Target, the bacterial UPF0102 protein DIU46_01065 (residues unprefixed): MTNISGQWGEAKAAEYLRGLGYEIKLMNWRSRFGEVDIVAQEGGTVVFVEVKTRQRYRGMFGTPLDAITPDKVRRLSRLAADFSAQYKLSLPIRLDVVAVTANDTPRLIRGVEPIDINR

Starting antibody Fv (heavy chain H:, light chain L:, each numbered sequentially): VH: QVQLVQSGAEVKKPGASVKVSCKASGYTFTKYALNWMRQAPGQGLEWMGWIHPLTGVPTYADKFQGRVTFTLDTSISTAYMELSRLRSDDTAVYYCARFFHGEDRDDGGFDIWGQGTLVTVSS VL: DVVMTQSPLSLPVTLGQPASISCRSSQSLIDIVRTNDLHWYLQKPGQSPQLLIYLASKRFSGVPDRFSGSGSGTDFTLKISRVEAEDVGVYYCMQSRQTPRTFGQGTKLEIK

All structures and effects on binding described here are computed by a model, not measured.

## Candidate 1

H:V57 grazes G19, H:G102 hydrogen-bonds to R18 through its backbone, and H:D104 lightly contacts I24, L26 and M27. What does H:V57K/H:G102T/H:D104R do to the starting design?

Prediction: Predicted affinity increases, and this becomes the baseline. H:R104 rests against M27 and hydrogen-bonds to its backbone and to N28. H:T102 keeps the backbone bond to R18, H:E103 adds another, and H:K57 only brushes L20. Arginine's longer reach plausibly helps, though the three edits are not separated.

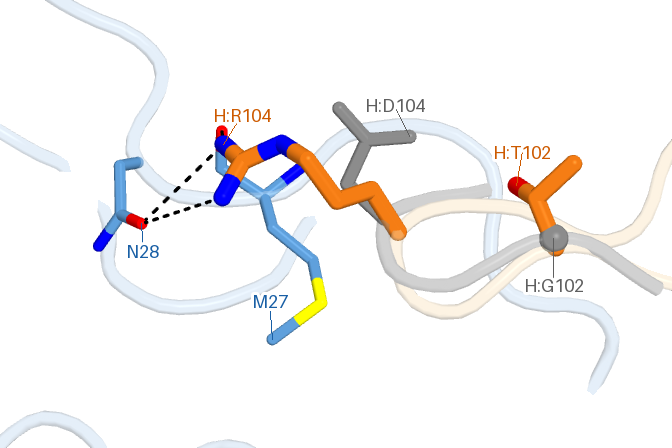
H:D104R/H:G102T near M27 and N28, with old side chains gray, new ones orange and target residues blue. These views use one predicted model apiece and draw its polar contacts as dashes; some don't hold up in repeat predictions, and the text doesn't count them.

## Candidate 2

H:T55 sits against G19 and hydrogen-bonds to its backbone, while H:R105 lies near the similarly charged K25. How does H:T55F/H:R105I fare?

Prediction: It ranks far worse, with no reliable pose, and the baseline stays. Phenylalanine lacks threonine's hydroxyl and may crowd the target helix, perhaps outweighing any relief of charge repulsion.

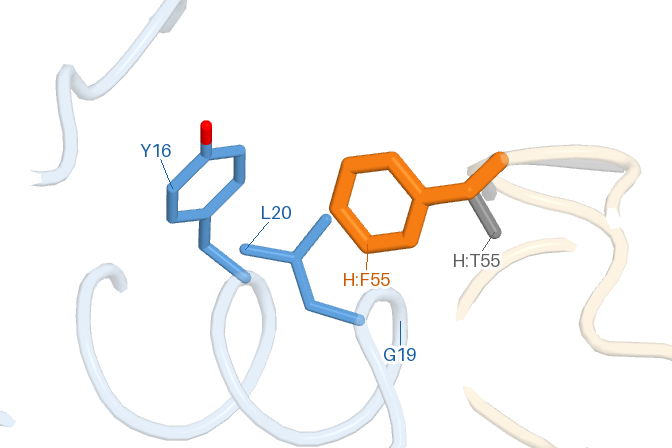
H:T55F overlaid on the baseline pose, with Y16, G19 and L20.

## Candidate 3

H:L54 contacts E15, H:K57 brushes L20, and H:R104 bonds to M27 and N28. What follows from H:L54N/H:K57V/H:R104D?

Prediction: Predicted binding is much weaker than the baseline's, and the binder's placement is uncertain. Two edits restore starting residues, so losing the arginine's bonds may matter, but so may replacing leucine with polar asparagine.

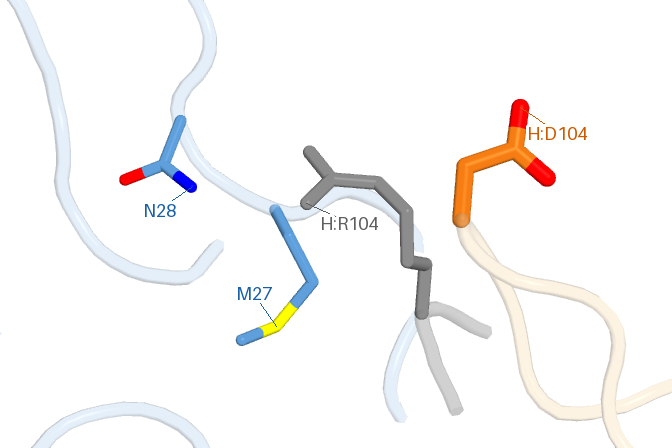
H:R104D with M27 and N28.

## Candidate 4

H:D106 forms a salt bridge with R18 and bonds to the I24 backbone. L:I32 nestles among K25, Q41, V46 and L89, and L:D37 grazes K25. How does H:D106Y/L:I32R/L:D37T compare with the baseline?

Prediction: The modelled interface deteriorates sharply, leaving no dependable pose, and the edits are dropped. Tyrosine cannot form the salt bridge, and arginine would bring positive charge into a partly hydrophobic patch beside K25. Either could be costly.

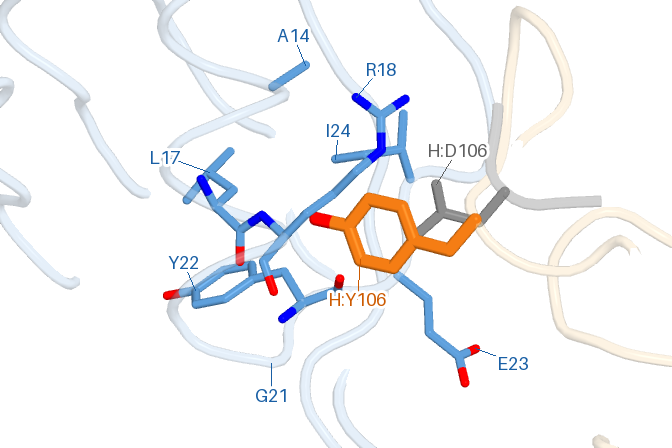
H:D106Y overlaid on the baseline pose, with target residues including R18, E23 and I24.

## Candidate 5

H:K57 hardly reaches L20, while L:I32 lies against V46, L89 and their neighbours. What is the effect of H:K57F/L:I32S?

Prediction: Predicted affinity decreases greatly, so the baseline holds. No trustworthy pose emerges. Serine is probably too small and polar to cover the patch, although the phenylalanine may contribute.

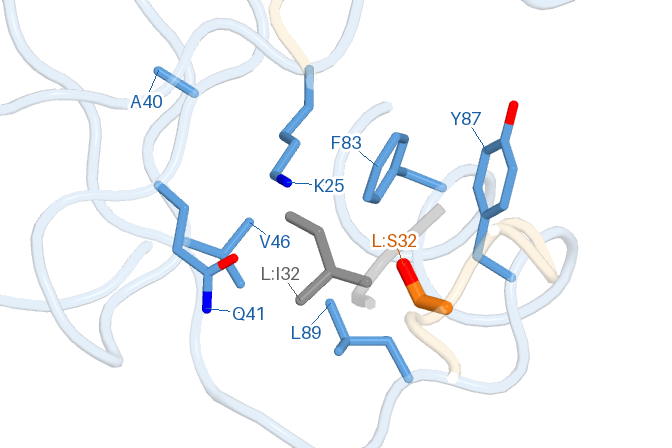
L:I32S overlaid on the baseline pose, near K25, Q41, V46 and L89.

## Candidate 6

H:K31 skims E15, L:V33 contacts K25, L26 and Y87, and L:R34 leans on Y87. Where does H:K31Y/L:V33M/L:R34Y rank?

Prediction: It ranks about level with the baseline and is not adopted. H:Y31 hydrogen-bonds to W8, L:Y34 to the Y87 backbone and H:H52 to E15, while L:M33 keeps valine's partners. However, H:T102 and H:E103 lose their backbone bonds to R18, so gains and losses may cancel.

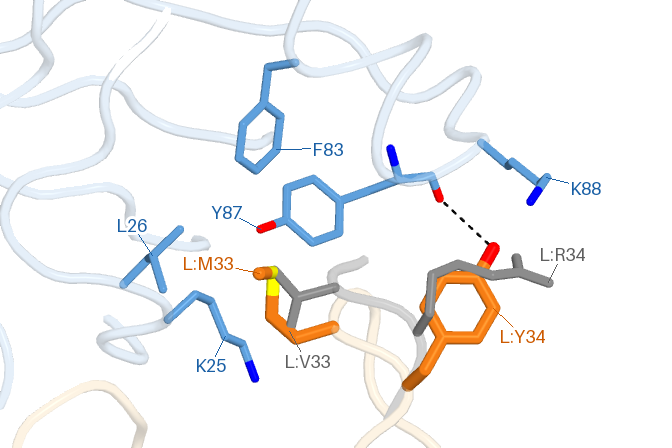
L:V33M/L:R34Y with K25, L26, F83, Y87 and K88.

## Candidate 7

H:R104 hydrogen-bonds to M27 and N28, and L:I32 covers V46 and L89. What happens with H:R104H/L:I32S?

Prediction: Predicted binding is far weaker, and neither edit is kept. The pose is unresolved, as with the previous L:I32S candidate. That strengthens suspicion of serine without isolating it, since histidine also shortens the reach at H:104.

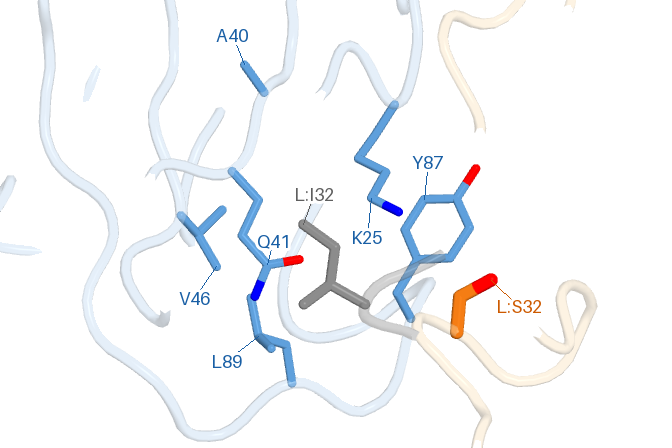
L:I32S overlaid on the baseline pose, beside K25, V46, Y87 and L89.

## Candidate 8

In the third heavy-chain binding loop, H:H101 rests on R18, H:R104 engages M27 and N28, and H:R105 is close to K25. What does H:H101K/H:R104F/H:R105D do?

Prediction: The candidate ranks far worse than the baseline and cannot be placed with confidence. Aspartate might suit K25, but lysine could repel R18, and phenylalanine cannot supply arginine's side-chain hydrogen bonds.

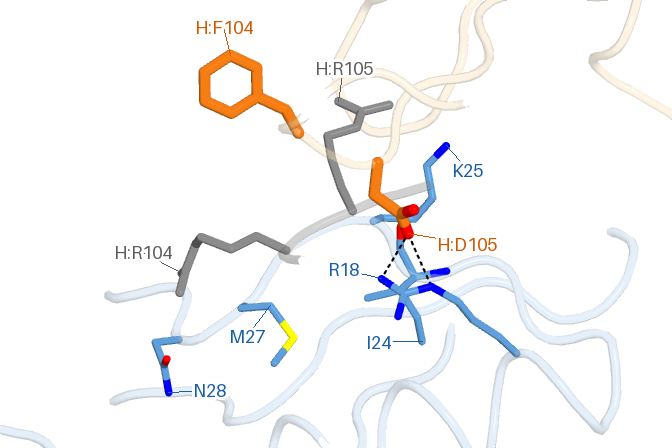
H:R105D/H:R104F with R18, I24, K25, M27 and N28.

## Candidate 9

H:F99 has no consistent target contact, H:H101 touches R18, and H:R104 bonds to M27 and N28. How does H:F99L/H:H101D/H:R104D turn out?

Prediction: Predicted affinity decreases steeply, and the baseline remains. With no reliable pose, there is no evidence that H:D101 pairs with R18. Two more acids in an already acidic loop may instead disturb its shape.

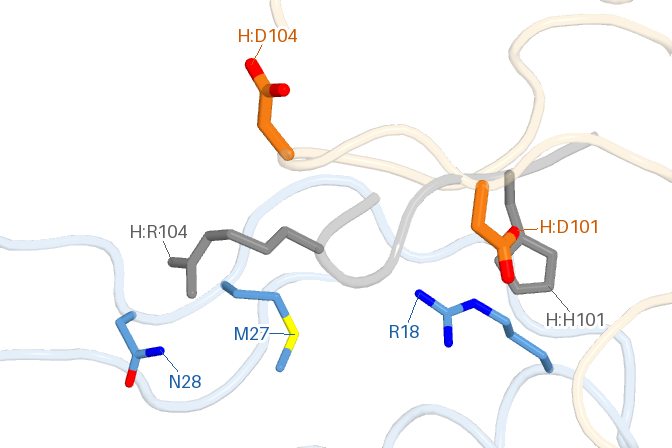
H:R104D/H:H101D with R18, M27 and N28.

## Candidate 10

H:D106 pairs with R18, contacts E23 and bonds to the I24 backbone, while L:D37 only just reaches K25. What comes of H:D106T/L:D37E?

Prediction: The modelled interface improves, giving a new baseline. H:T106 trades the R18 salt bridge for a hydrogen bond and keeps the I24 bonds. L:E37 forms a salt bridge with K25, despite approaching the acidic E23. H:R105 also bonds to the K25 backbone, and L:V33 reaches F83. Glutamate's extra length may be what allows the new charge pair.

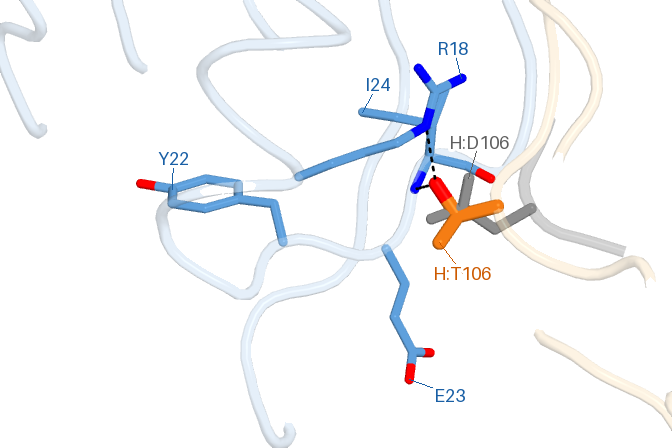
H:D106T with R18, Y22, E23 and I24.

## Candidate 11

H:E103 bonds to R18 through its backbone, and H:G108 makes no lasting target contact. How does H:E103I/H:G108T fare?

Prediction: It ranks much worse and is discarded. The binder shifts, H:I103 merely grazes M27, and H:R104 loses its hold on that residue. Both new side chains branch near the backbone, which may restrict the loop's shape, particularly where flexible glycine is replaced.

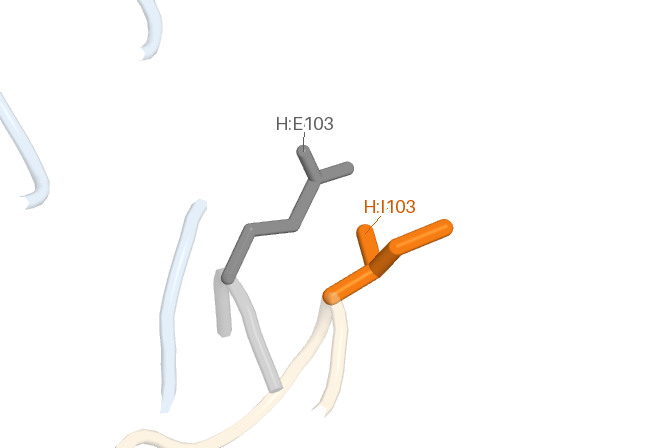
H:E103I with the baseline binder overlaid on the new pose and no target residue close enough to draw.

## Candidate 12

H:R104 lies against M27 and bonds to its backbone, and L:R34 rests on Y87. What do the charge reversals H:R104D/L:R34E do?

Prediction: Predicted binding is weaker, so the baseline stands. Both new residues still touch their partners, but the M27 hydrogen bond disappears, as does the contact between H:L54 and G19. Aspartate's side chain cannot donate that bond, a possible reason for the decline despite a new salt bridge from L:R97 to E23.

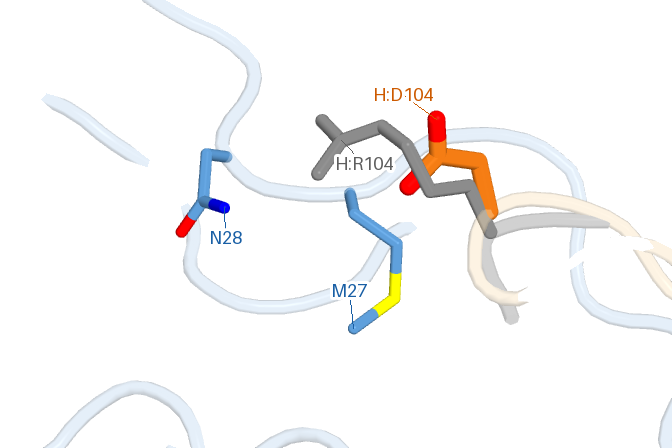
H:R104D beside M27 and N28.

## Candidate 13

H:H101 contacts R18, and L:V33 sits against K25, L26, F83 and Y87. What is the result of H:H101W/L:V33M?

Prediction: The modelled interface deteriorates severely, without a credible pose, and the baseline is unchanged. Methionine appears tolerated in candidate 6, albeit in a different background, so bulky tryptophan beside R18 is the likelier cause.

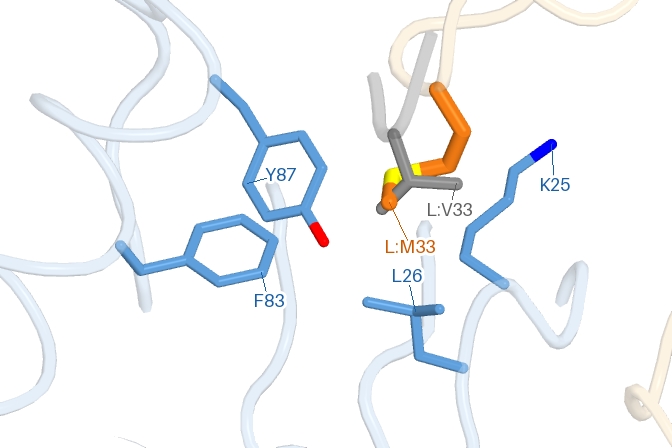
L:V33M with K25, L26, F83 and Y87.

## Candidate 14

H:R104 holds M27, while L:I32 touches K25, Q41, V46 and L89. Where does H:R104F/L:I32P rank?

Prediction: It ranks far worse than the baseline, and its placement is uncertain. Proline may bend the first light-chain loop away from the hydrophobic patch, while phenylalanine removes a hydrogen-bonding side chain near M27.

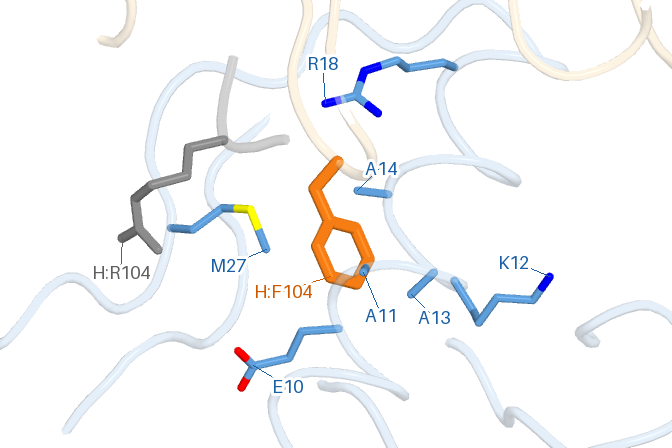
H:R104F overlaid on the baseline pose, with target residues including E10, A14, R18 and M27.

## Candidate 15

H:F99 has no stable contact with the target, and H:T106 hydrogen-bonds to R18 and the I24 backbone. What does H:F99S/H:T106D do?

Prediction: Predicted binding is stronger, and both edits enter the baseline. H:D106 restores the R18 salt bridge and keeps the I24 bonds. L:R101 gains a salt bridge with E23, and L:E37 no longer sits close to that acid, though L:D31 loses K25. H:S99 makes no steady contact, so any contribution is probably indirect, perhaps by giving nearby side chains room.

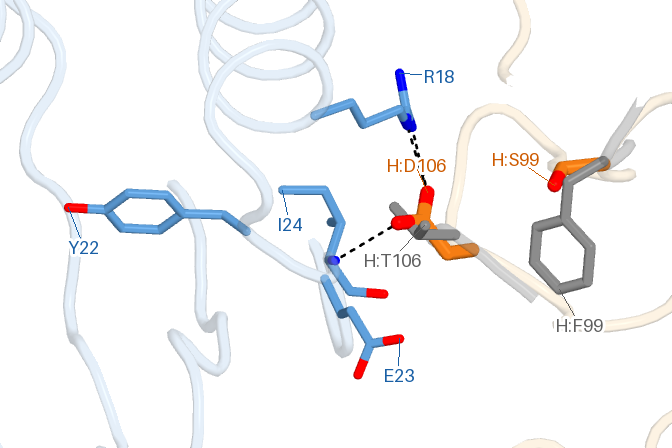
H:T106D/H:F99S with R18, Y22, E23 and I24.

## Candidate 16

H:R104 now bonds to M27 backbone to backbone, H:D106 engages R18, E23 and I24, and L:R34 leans on Y87. How does H:R104W/H:D106Y/L:R34F compare?

Prediction: Predicted affinity decreases sharply, and the edits are dropped. The pose shifts. L:F34 still meets Y87, but H:W104 only brushes M27 and N28, and H:Y106 scarcely reaches R18 and K25. The large rings probably prevent the close approach needed for backbone bonding, and the R18 salt bridge is gone.

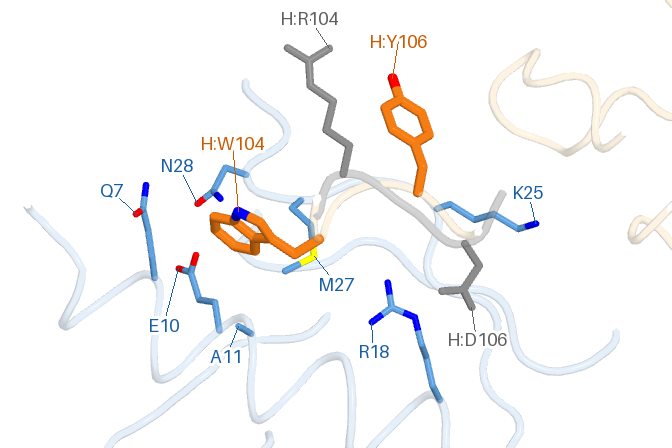
H:D106Y/H:R104W with target residues including R18, K25, M27 and N28.

## The final design

Candidate 15 is the best overall and ranks far better than the start, with a confidently modelled interface. Its net edits are H:V57K/H:F99S/H:G102T/H:D104R/L:D37E.

Final sequence: VH: QVQLVQSGAEVKKPGASVKVSCKASGYTFTKYALNWMRQAPGQGLEWMGWIHPLTGKPTYADKFQGRVTFTLDTSISTAYMELSRLRSDDTAVYYCARSFHTERRDDGGFDIWGQGTLVTVSS VL: DVVMTQSPLSLPVTLGQPASISCRSSQSLIDIVRTNELHWYLQKPGQSPQLLIYLASKRFSGVPDRFSGSGSGTDFTLKISRVEAEDVGVYYCMQSRQTPRTFGQGTKLEIK

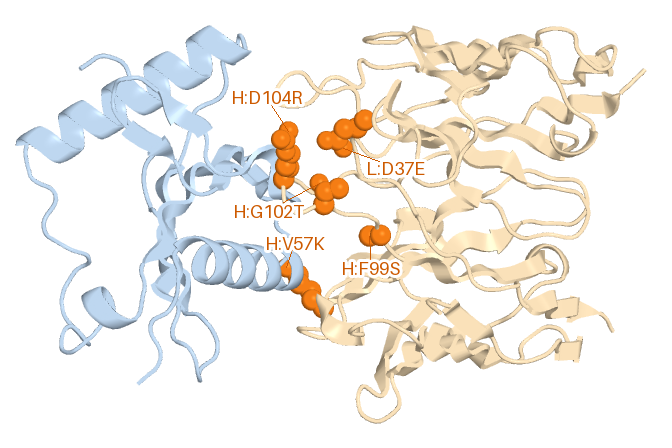
The final complex, with the target pale blue, the binder pale orange and side chains that differ from the start as orange spheres.

## What this target wants

Every candidate combines edits, so preferences at single positions are inferences. The predictions favor a heavy-chain loop that hydrogen-bonds to the target strand at I24 and M27. H:106 suits a small polar residue, with aspartate pairing with R18 and threonine tolerated. The best designs also carry arginine at H:104, histidine at H:101 against R18, and threonine at H:55 bonded to G19.

On the light chain, the predictions favor hydrophobic L:I32 against V46 and L89, and L:V33 against L26, F83 and Y87. Complementary charges lie alongside, with L:E37 meeting K25 and L:R101 meeting E23.

They disfavor combinations that put large aromatics at H:55, H:101, H:104 or H:106, aspartate at H:104, or serine, arginine or proline at L:32, as well as branched residues at H:103 and H:108 together.